# Side-chain changes in an antibody Fv designed against a heavy-metal-associated domain

The binder, an antibody Fv, covered a surface of loops and adjoining helix and strand on a bacterial heavy-metal-associated domain-containing protein. All structures and binding outcomes were predicted computationally, and none was confirmed by measurement.

Target sequence: MSKVFLQVEGMSCGSCVKHVTKALNEVPGVDDVAVDLDAGRATVEGSADASALTEALKDAGYPATVDDSVRPA

Starting design: VH: EVQLQQSGAELVKPGASVKISCKASGYTFTSYWMNWVKQSRGKSLEWIGYIAIELDSTNYNQRFKGKATLTVDKSSSTAYIQLNSLTSEDSAVYYCARGHVDVPRPMDYWGQGTSVTVSS VL: DIVMTQTTSSLSASLGDRVTISCRASQDIDKHLNWYQQKPDGTVKLLLYYTSNLHSGVPSRFSGSGSGTDYSLTISNLEPEDIATYYCQQVDWPPYTFGGGTKLEIK

Predicted structure:
């Protein structure tokens, strides 16, 4: 089980959280998604590759990068 | 003031490629996205895609994958669209438009448009 | 893809009239809809964003409403400068598609 931390551009509202959550949950191997709207961050637990997660977000309209160095405040 | 200045009209033969520039001024280029929109004569606007400039990340309308390539040069605050393997169906006016990063992502300033004519 | 339909392709009205331009989405877009004006010379401007918010500098005679799949732009007290084609665009899910446009002529 692993966590992937994603910094997500363009999340500004509750509907953005819904769309980001939906896109990530559709990736095979995702067990859990937590979205921090104020931080612009999504945390994903499961076996899904980080590249699959960022590609799903890119396609959904939410460019994202993997952040290996950041911890939730 | 925000300005988007596009390169001039293109007259090209089928099978060629063109690259249209969109030079931005009056704002922080990397703080926004750049959209591209096609309009064939007498027709509606078609969204081609955007480039999220800070991340250099693109999103394309599936209809334009393989046809259009969006790039930026951050040092010159210029966005580009390259159109490949041109046919008469590509003849249109192409607009760049600055987009806000946050939903609802309005395209608040538009370039003047660049006419592309593909003729044999 | 979300299809945006503006069933009226053109309409004609008199100065001072009130007109309503309709836009329908093929699925619920939760008010994620923007309106644009294209003048005859090709100049395009943002009018409204998120269904009903006026963009800076847009006259208050422009208003927008709607929810779900059904949206409208209302222009009251028509002025000569309102001769244009009006486009809706959904921005809920990519591709961010436009409606077919409604050309407004003033007689």
């Amino acid at each position: 089980m692993s966590k992937v931390f994603l910094q997500v551009e363009g999340m500004s509202c509750g509907s953005c959280v819904k769309h980001v959550t939906k896109a990530l949950n559709e990736v095979p191997g995702v067990d859990d998604v937590a979205v921090d709207l104020d931080a612009g961050r999504a945390t994903v637990e499961g076996s899904a590759d980080a590249s699959a997660l960022t590609e799903a977000l890119k396609d959904a309209g939410y460019p994202a990068t993997v952040d290996d160095s950041v911890r939730p405040a | 003031e925000v300005q988007l200045q596009q390169s001039g009209a293109e007259l090209v033969k089928p099978g060629a490629s063109v690259k249209i520039s969109c030079k931005a001024s009056g704002y922080t280029f990397t703080s926004y996205w750049m959209n591209w929109v096609k309009q064939s004569r007498g027709k509606s606007l078609e969204w081609i895609g955007y480039i999220a400039i800070e991340l250099d990340s693109t999103n394309y309308n599936q209809r334009f994958k393989g046809k259009a390539t969006l790039t930026v040069d951050k040092s010159s605050s210029t966005a580009y669209i390259q159109l490949n393997s041109l046919t008469s169906e590509d003849s249109a006016v192409y607009y760049c438009a600055r987009g806000h990063v946050d939903v609802p992502r309005p395209m608040d300033y538009w370039g003047q448009g660049t006419s592309v004519t593909v003729s044999s | 893809d979300i299809v945006m339909t503006q069933t009226t392709s053109s309409l004609s009205a008199s100065l001072g009239d009130r007109v309503t331009i309709s836009c329908r989405a093929s699925q619920d877009i939760d008010k994620h809809l923007n309106w644009y004006q294209q003048k005859p010379d090709g100049t395009v401007k943002l009018l409204l964003y998120y269904t009903s918010n006026l963009h800076s500098g847009v006259p208050s005679r422009f208003s927008g409403s709607g929810s779900g799949t059904d949206y409208s732009l209302t222009i009251s007290n028509l002025e000569p400068e309102d001769i244009a084609t009006y486009y809706c665009q959904q921005v809920d899910w990519p591709p961010y598609t436009f409606g077919g446009g409604t050309k407004l002529e003033i007689k």

Numbering runs sequentially along each chain and follows no antibody scheme. Binder residues are labelled heavy or light.

In the starting model, heavy W33, L55 and V101 lay against target E9, while heavy W33, A52, L55 and S57 surrounded target P63. Heavy Y50 and R105 hydrogen-bonded to the backbone of target G61, and heavy N59 to that of target K58. Heavy D102 and V103 met target S12 and C16, and the light chain covered target S15, H19, K22 and A60. Each mutant was built on and compared with the reference, the best design up to that point, which was initially the starting design.

## Light H32Q

The model output for light H32Q was essentially unaltered binding to the target. The CDR-L1 histidine had hydrogen-bonded to target S15, whereas glutamine only grazed that residue. This suggested that the bond contributed little, and the starting design remained the reference.

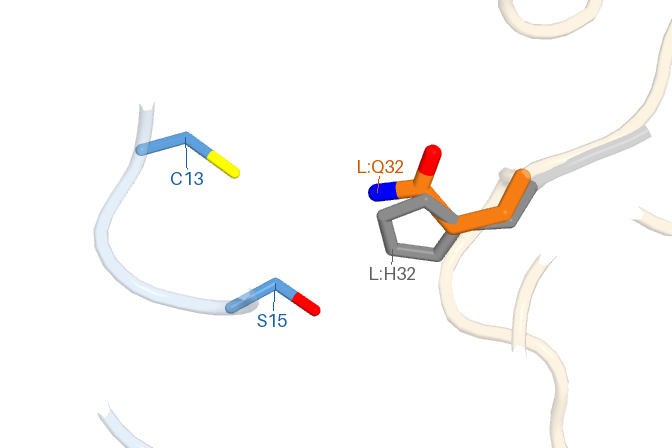
Light H32Q near target C13 and S15, with the old side chain in gray, the new one in orange and target residues in blue. Throughout, dashed lines are the polar contacts of just the one model drawn; the description keeps to bonds found in a majority of the models.

## Heavy V101R

The heavy V101R mutant was classified as roughly neutral for predicted affinity. Arginine kept this CDR-H3 position against target E9 and added a salt bridge to it, but heavy E54 also came close to that glutamate. Repulsion between the acids may have offset the new attraction. The change was not retained.

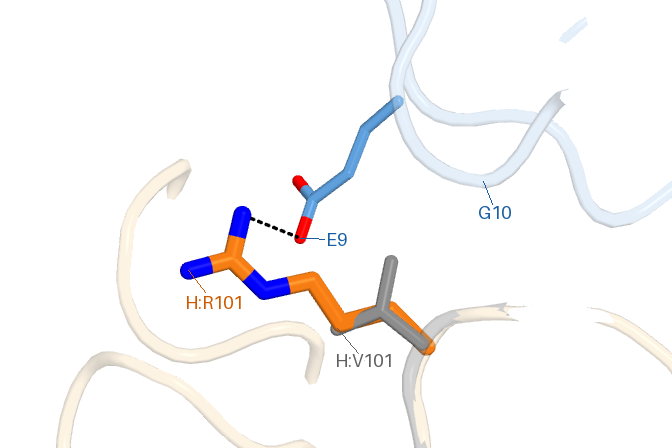
Heavy V101R beside target E9 and G10.

## Heavy V103E

With heavy V103E introduced, the reference was expected to remain the better binder. The CDR-H3 valine had rested against target C16, and the glutamate could not be placed reliably. The cost of burying a charge at a nonpolar contact was a plausible cause, although no dependable structure supported it. Valine was kept.

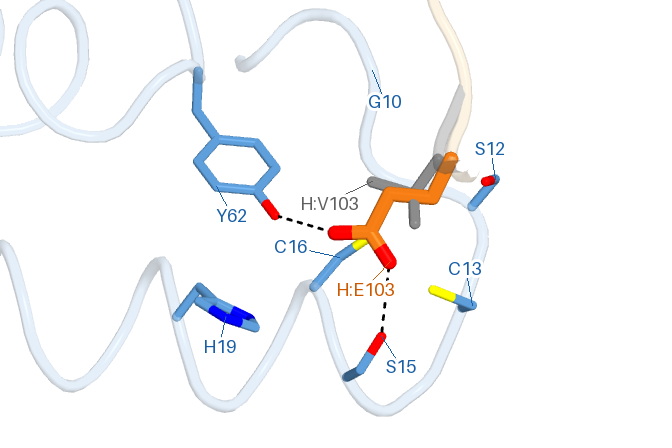
Heavy V103E among target residues including S12, C13, C16 and Y62.

## Light W93Y

In the prediction, light W93Y left the binder holding the target more tightly. The CDR-L3 tryptophan had lain against target H19, K22 and A60; tyrosine stayed on H19 and A60 but no longer reached K22. The smaller, more polar aromatic side chain may have suited these helical residues better, although no new contact accounted for the gain. This mutant became the reference.

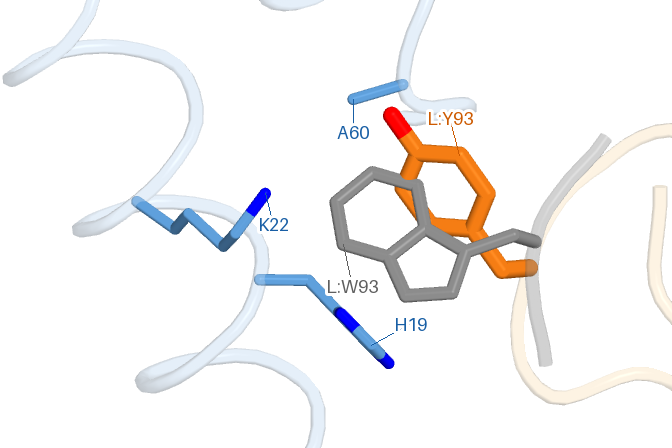
Light W93Y with target H19, K22 and A60.

## Light D92Q

Against the new reference, light D92Q was predicted to give a far poorer binder. In that reference, the CDR-L3 aspartate hydrogen-bonded to target S15 and H19, and its backbone also bonded to H19. Glutamine still touched and hydrogen-bonded to H19 but lost the S15 and backbone bonds. Heavy V103 also parted from target C13, and light Y93 from target A60. The longer, neutral side chain apparently disturbed the fit, and the change was discarded.

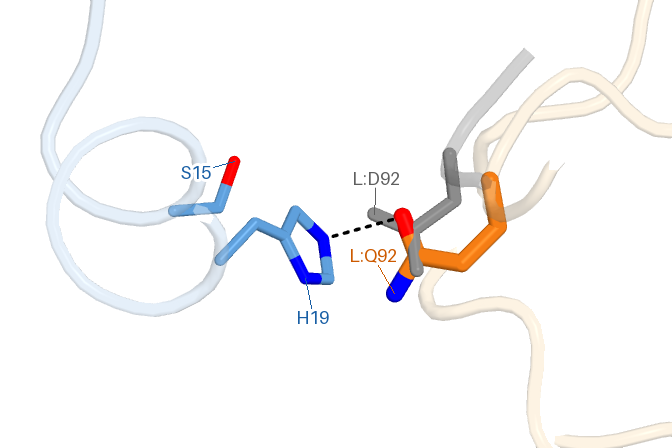
Light D92Q next to target S15 and H19.

## Heavy R105W

Modelling of heavy R105W indicated severely impaired binding. The CDR-H3 arginine had hydrogen-bonded to the backbone of target G61, while the position of the tryptophan remained uncertain. A rigid indole probably could not reproduce the reach and hydrogen-bond geometry of arginine. The reference stood.

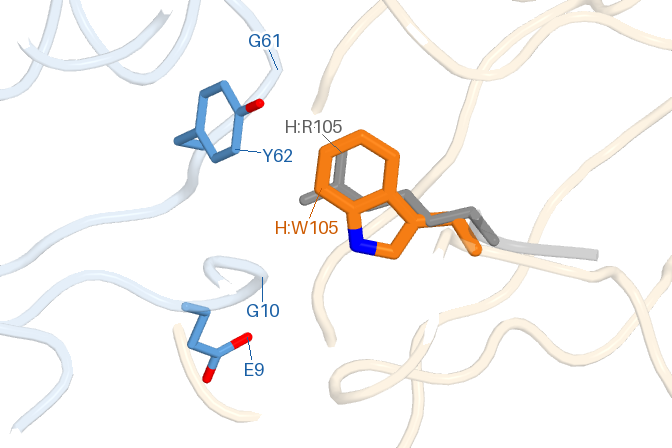
Heavy R105W with target E9, G10, G61 and Y62.

## Light D92N

Light D92N was computationally classified as affinity-reducing. Asparagine preserved the side-chain and backbone hydrogen bonds to target H19 but not the bond to target S15, which light H32 took up instead. Light Y93 lost its contact with target H19. Because asparagine is nearly the same size as aspartate, the result pointed to a role for the carboxylate itself, with the extra length of glutamine perhaps explaining its larger penalty. Aspartate was retained.

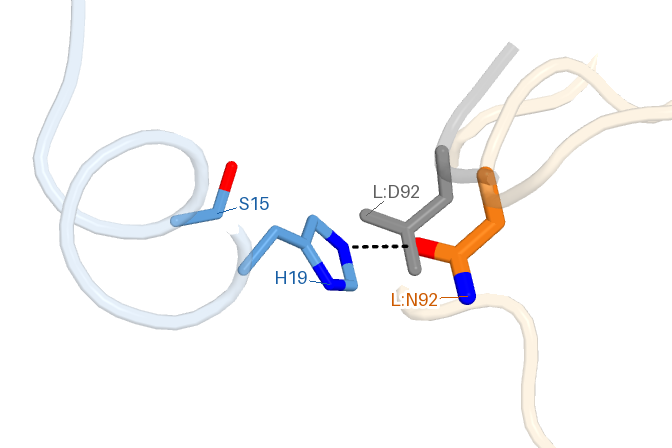
Light D92N beside target S15 and H19.

## Light Y96D

When light Y96D was made, the reference was predicted to be much the better binder. The CDR-L3 tyrosine had only brushed target G61, and aspartate made no consistent contact with the target. Elsewhere, heavy W33 lost its hydrogen bond to target E9, and heavy V103 its contact with target C13. These indirect losses suggested that the aromatic ring supported the heavy-chain loops. The change was dropped.

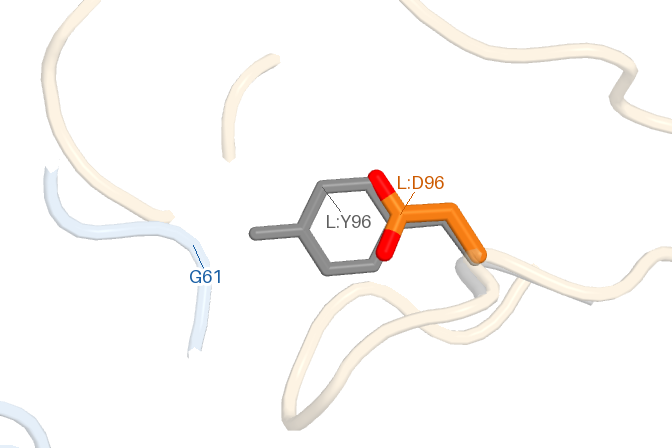
Light Y96D and target G61.

## Heavy R105L

Heavy R105L was expected to leave the binder attached far less tightly. Leucine could not be positioned with confidence, and its side chain has no donor to replace the arginine hydrogen bond to the backbone of target G61. Aliphatic and aromatic replacements had now fared alike, consistent with a need for a long, charged donor here. Arginine stayed.

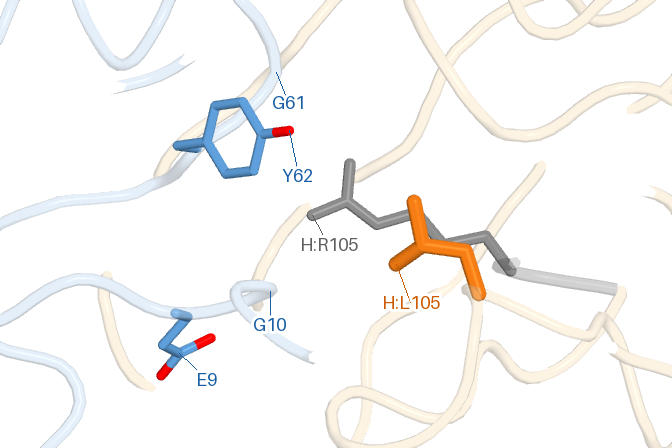
Heavy R105L near target E9, G10, G61 and Y62.

## Heavy W33Y

Relative to the reference, heavy W33Y was predicted to yield a better binder. Like tryptophan, the CDR-H1 tyrosine hydrogen-bonded to target E9 and lay against E9 and P63. The differences arose elsewhere: heavy V103 gained a backbone-to-backbone hydrogen bond with target G10 and a contact with Y62 while leaving C13, and heavy L55 left target T65. The smaller ring may have let CDR-H3 settle more closely onto the target loops. This mutant, which also carried light W93Y, became the reference.

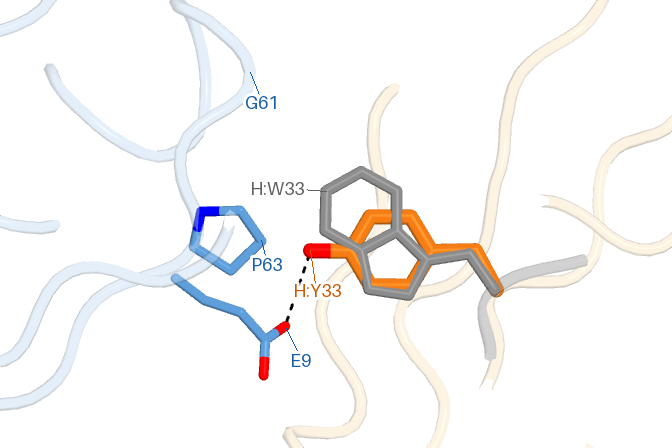
Heavy W33Y with target E9, G61 and P63.

## Heavy D102S

For heavy D102S, the model returned about the same binding as for the updated reference. The CDR-H3 aspartate had sat against target S12, whereas serine made only glancing contact with target G10 and S12. Neither the charge nor that packing appeared to matter much. The change was not carried forward.

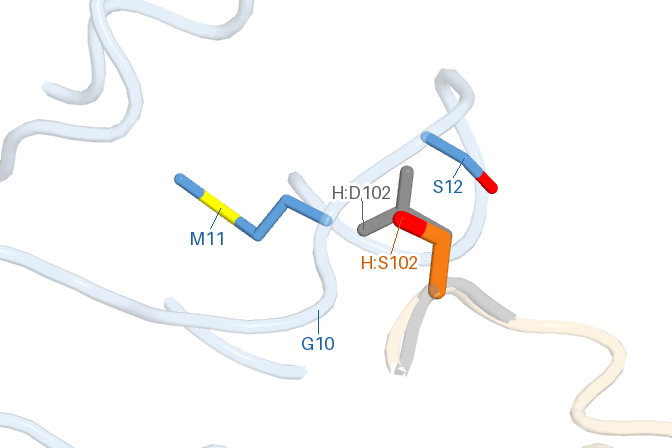
Heavy D102S alongside target G10, M11 and S12.

## Heavy V103Y

With heavy V103Y in place, the reference was roughly matched in predicted binding. Tyrosine preserved the backbone hydrogen bonds that valine made to target G10 and S12 and its contacts with C16 and Y62. It also leaned on target G10 and hydrogen-bonded to the backbone of G61. However, heavy Y33 lost its packing against target E9, heavy D102 left target S12, and light D30 replaced light D92 in bonding to target S15. Gains and losses seemed to cancel, and valine was kept.

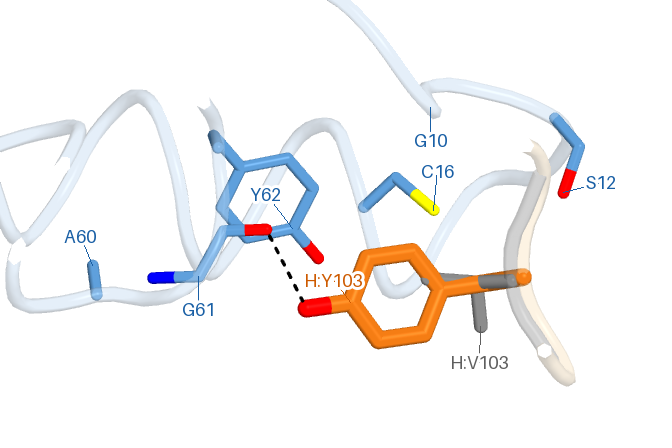
Heavy V103Y among target G10, S12, C16, A60, G61 and Y62.

## Light D30H

As computed, light D30H left the binder holding the target much less tightly. The CDR-L1 aspartate had scarcely reached target S15. Histidine pressed against that serine, and the hydrogen bond from light D92 to it disappeared. The ring may have displaced a useful polar interaction, but the same bond had been lost in the neutral heavy V103Y mutant, so its loss alone did not explain so large an effect. The reference was unchanged.

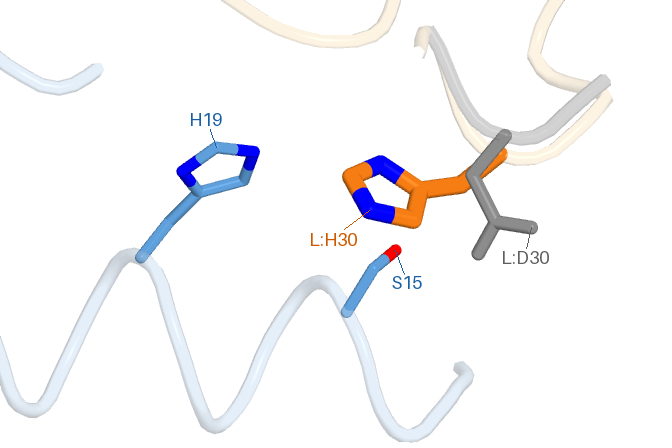
Light D30H near target S15 and H19.

## Light H32W

Compared with the reference, light H32W was predicted to produce a much poorer binder. Histidine by now only skimmed target C13 and S15, while tryptophan packed against them and hydrogen-bonded to S15. At the same time, heavy V103 lost its backbone bond with target G10 and its contact with Y62, and heavy N59 lost its bond to the backbone of target K58. Since glutamine had been tolerated earlier, the bulk of the indole may have levered the heavy chain away. The change was rejected.

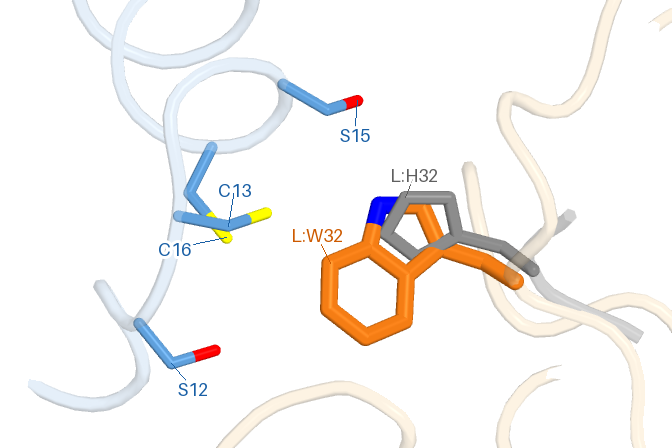
Light H32W with target S12, C13, S15 and C16.

## Heavy D102W

The model output for heavy D102W was strongly impaired binding. Tryptophan gave up the contact that aspartate had made with target S12 and only grazed target G10. Serine had weakened the same contact without penalty, so difficulty in accommodating a large ring in this loop was the likelier cause, although the contacts did not show it. Aspartate remained.

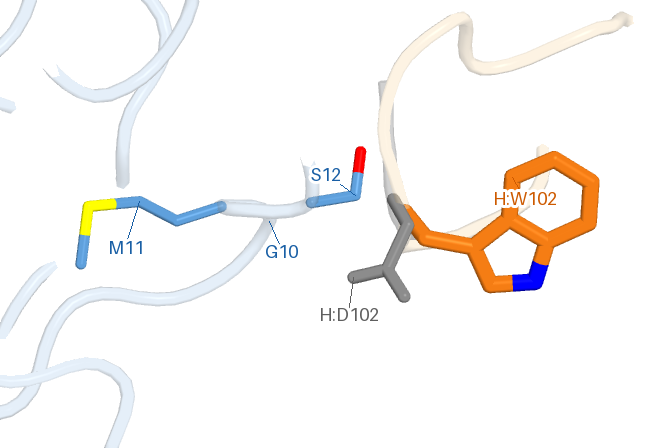
Heavy D102W beside target G10, M11 and S12.

## Heavy S57P

The heavy S57P mutant was classified as sharply reducing predicted affinity. The CDR-H2 serine had touched target P63; proline did so too and also reached target K58. These contacts did not explain the loss. Proline restricts the backbone and lacks an amide hydrogen, so it may have strained the loop. Serine was retained.

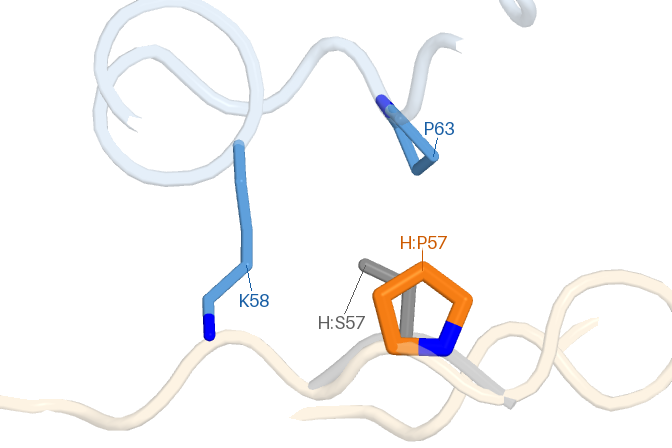
Heavy S57P next to target K58 and P63.

## Heavy S57W

With heavy S57W introduced, the reference was expected to be the better binder by a wide margin. Tryptophan kept the contact with target P63 and added one with K58, but heavy N59 lost its hydrogen bond to the K58 backbone and heavy Y33 no longer packed against target E9. Together with the proline result, this suggested that the position suited a small residue with an unconstrained backbone. The change was not adopted.

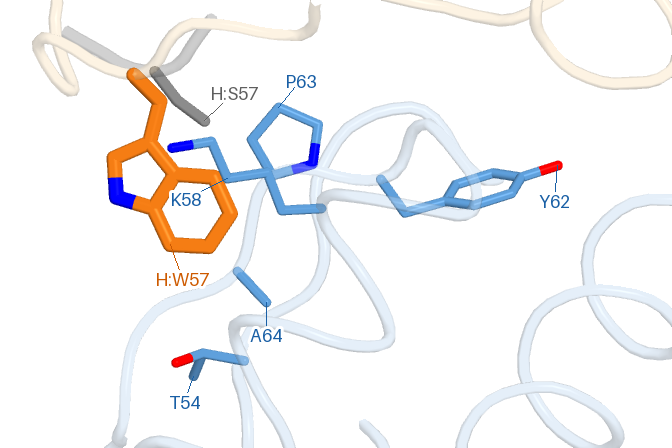
Heavy S57W among target T54, K58, Y62, P63 and A64.

## Light W93Y with heavy W33Y

The best design overall combined light W93Y and heavy W33Y. It was predicted to bind far better than the starting design, and its interface was modelled with confidence.

Final design: VH: EVQLQQSGAELVKPGASVKISCKASGYTFTSYYMNWVKQSRGKSLEWIGYIAIELDSTNYNQRFKGKATLTVDKSSSTAYIQLNSLTSEDSAVYYCARGHVDVPRPMDYWGQGTSVTVSS VL: DIVMTQTTSSLSASLGDRVTISCRASQDIDKHLNWYQQKPDGTVKLLLYYTSNLHSGVPSRFSGSGSGTDYSLTISNLEPEDIATYYCQQVDYPPYTFGGGTKLEIK

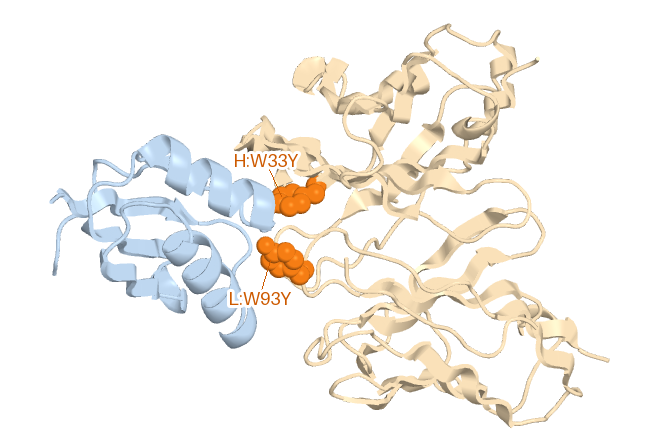
The whole final complex, with the target in pale blue, the binder in pale orange and the side chains of light Y93 and heavy Y33 as orange spheres.

The predictions favored tyrosine over tryptophan at heavy 33, against target E9 and P63, and at light 93, against target H19 and A60. They also favored a short carboxylate at light 92 for target S15 and H19, and arginine at heavy 105 for the backbone of target G61. Heavy 103 suited an uncharged residue, valine or tyrosine, covering target C16 and Y62 while its backbone bonded to G10 and S12. Light Y96 and D30 were worth preserving despite little direct contact, although each was tested against only one alternative. Heavy Y50 and N59 supplied further bonds to the target backbone but were never varied.

The predictions disfavored large rings at light 32, heavy 57 and heavy 102, proline at heavy 57, an acid at heavy 103, neutral amides at light 92 and hydrophobic replacements at heavy 105. Extra contacts at the changed position did not by themselves improve modelled binding. This surface was best served by moderately sized side chains that left the surrounding hydrogen bonds, especially those to the target backbone, intact.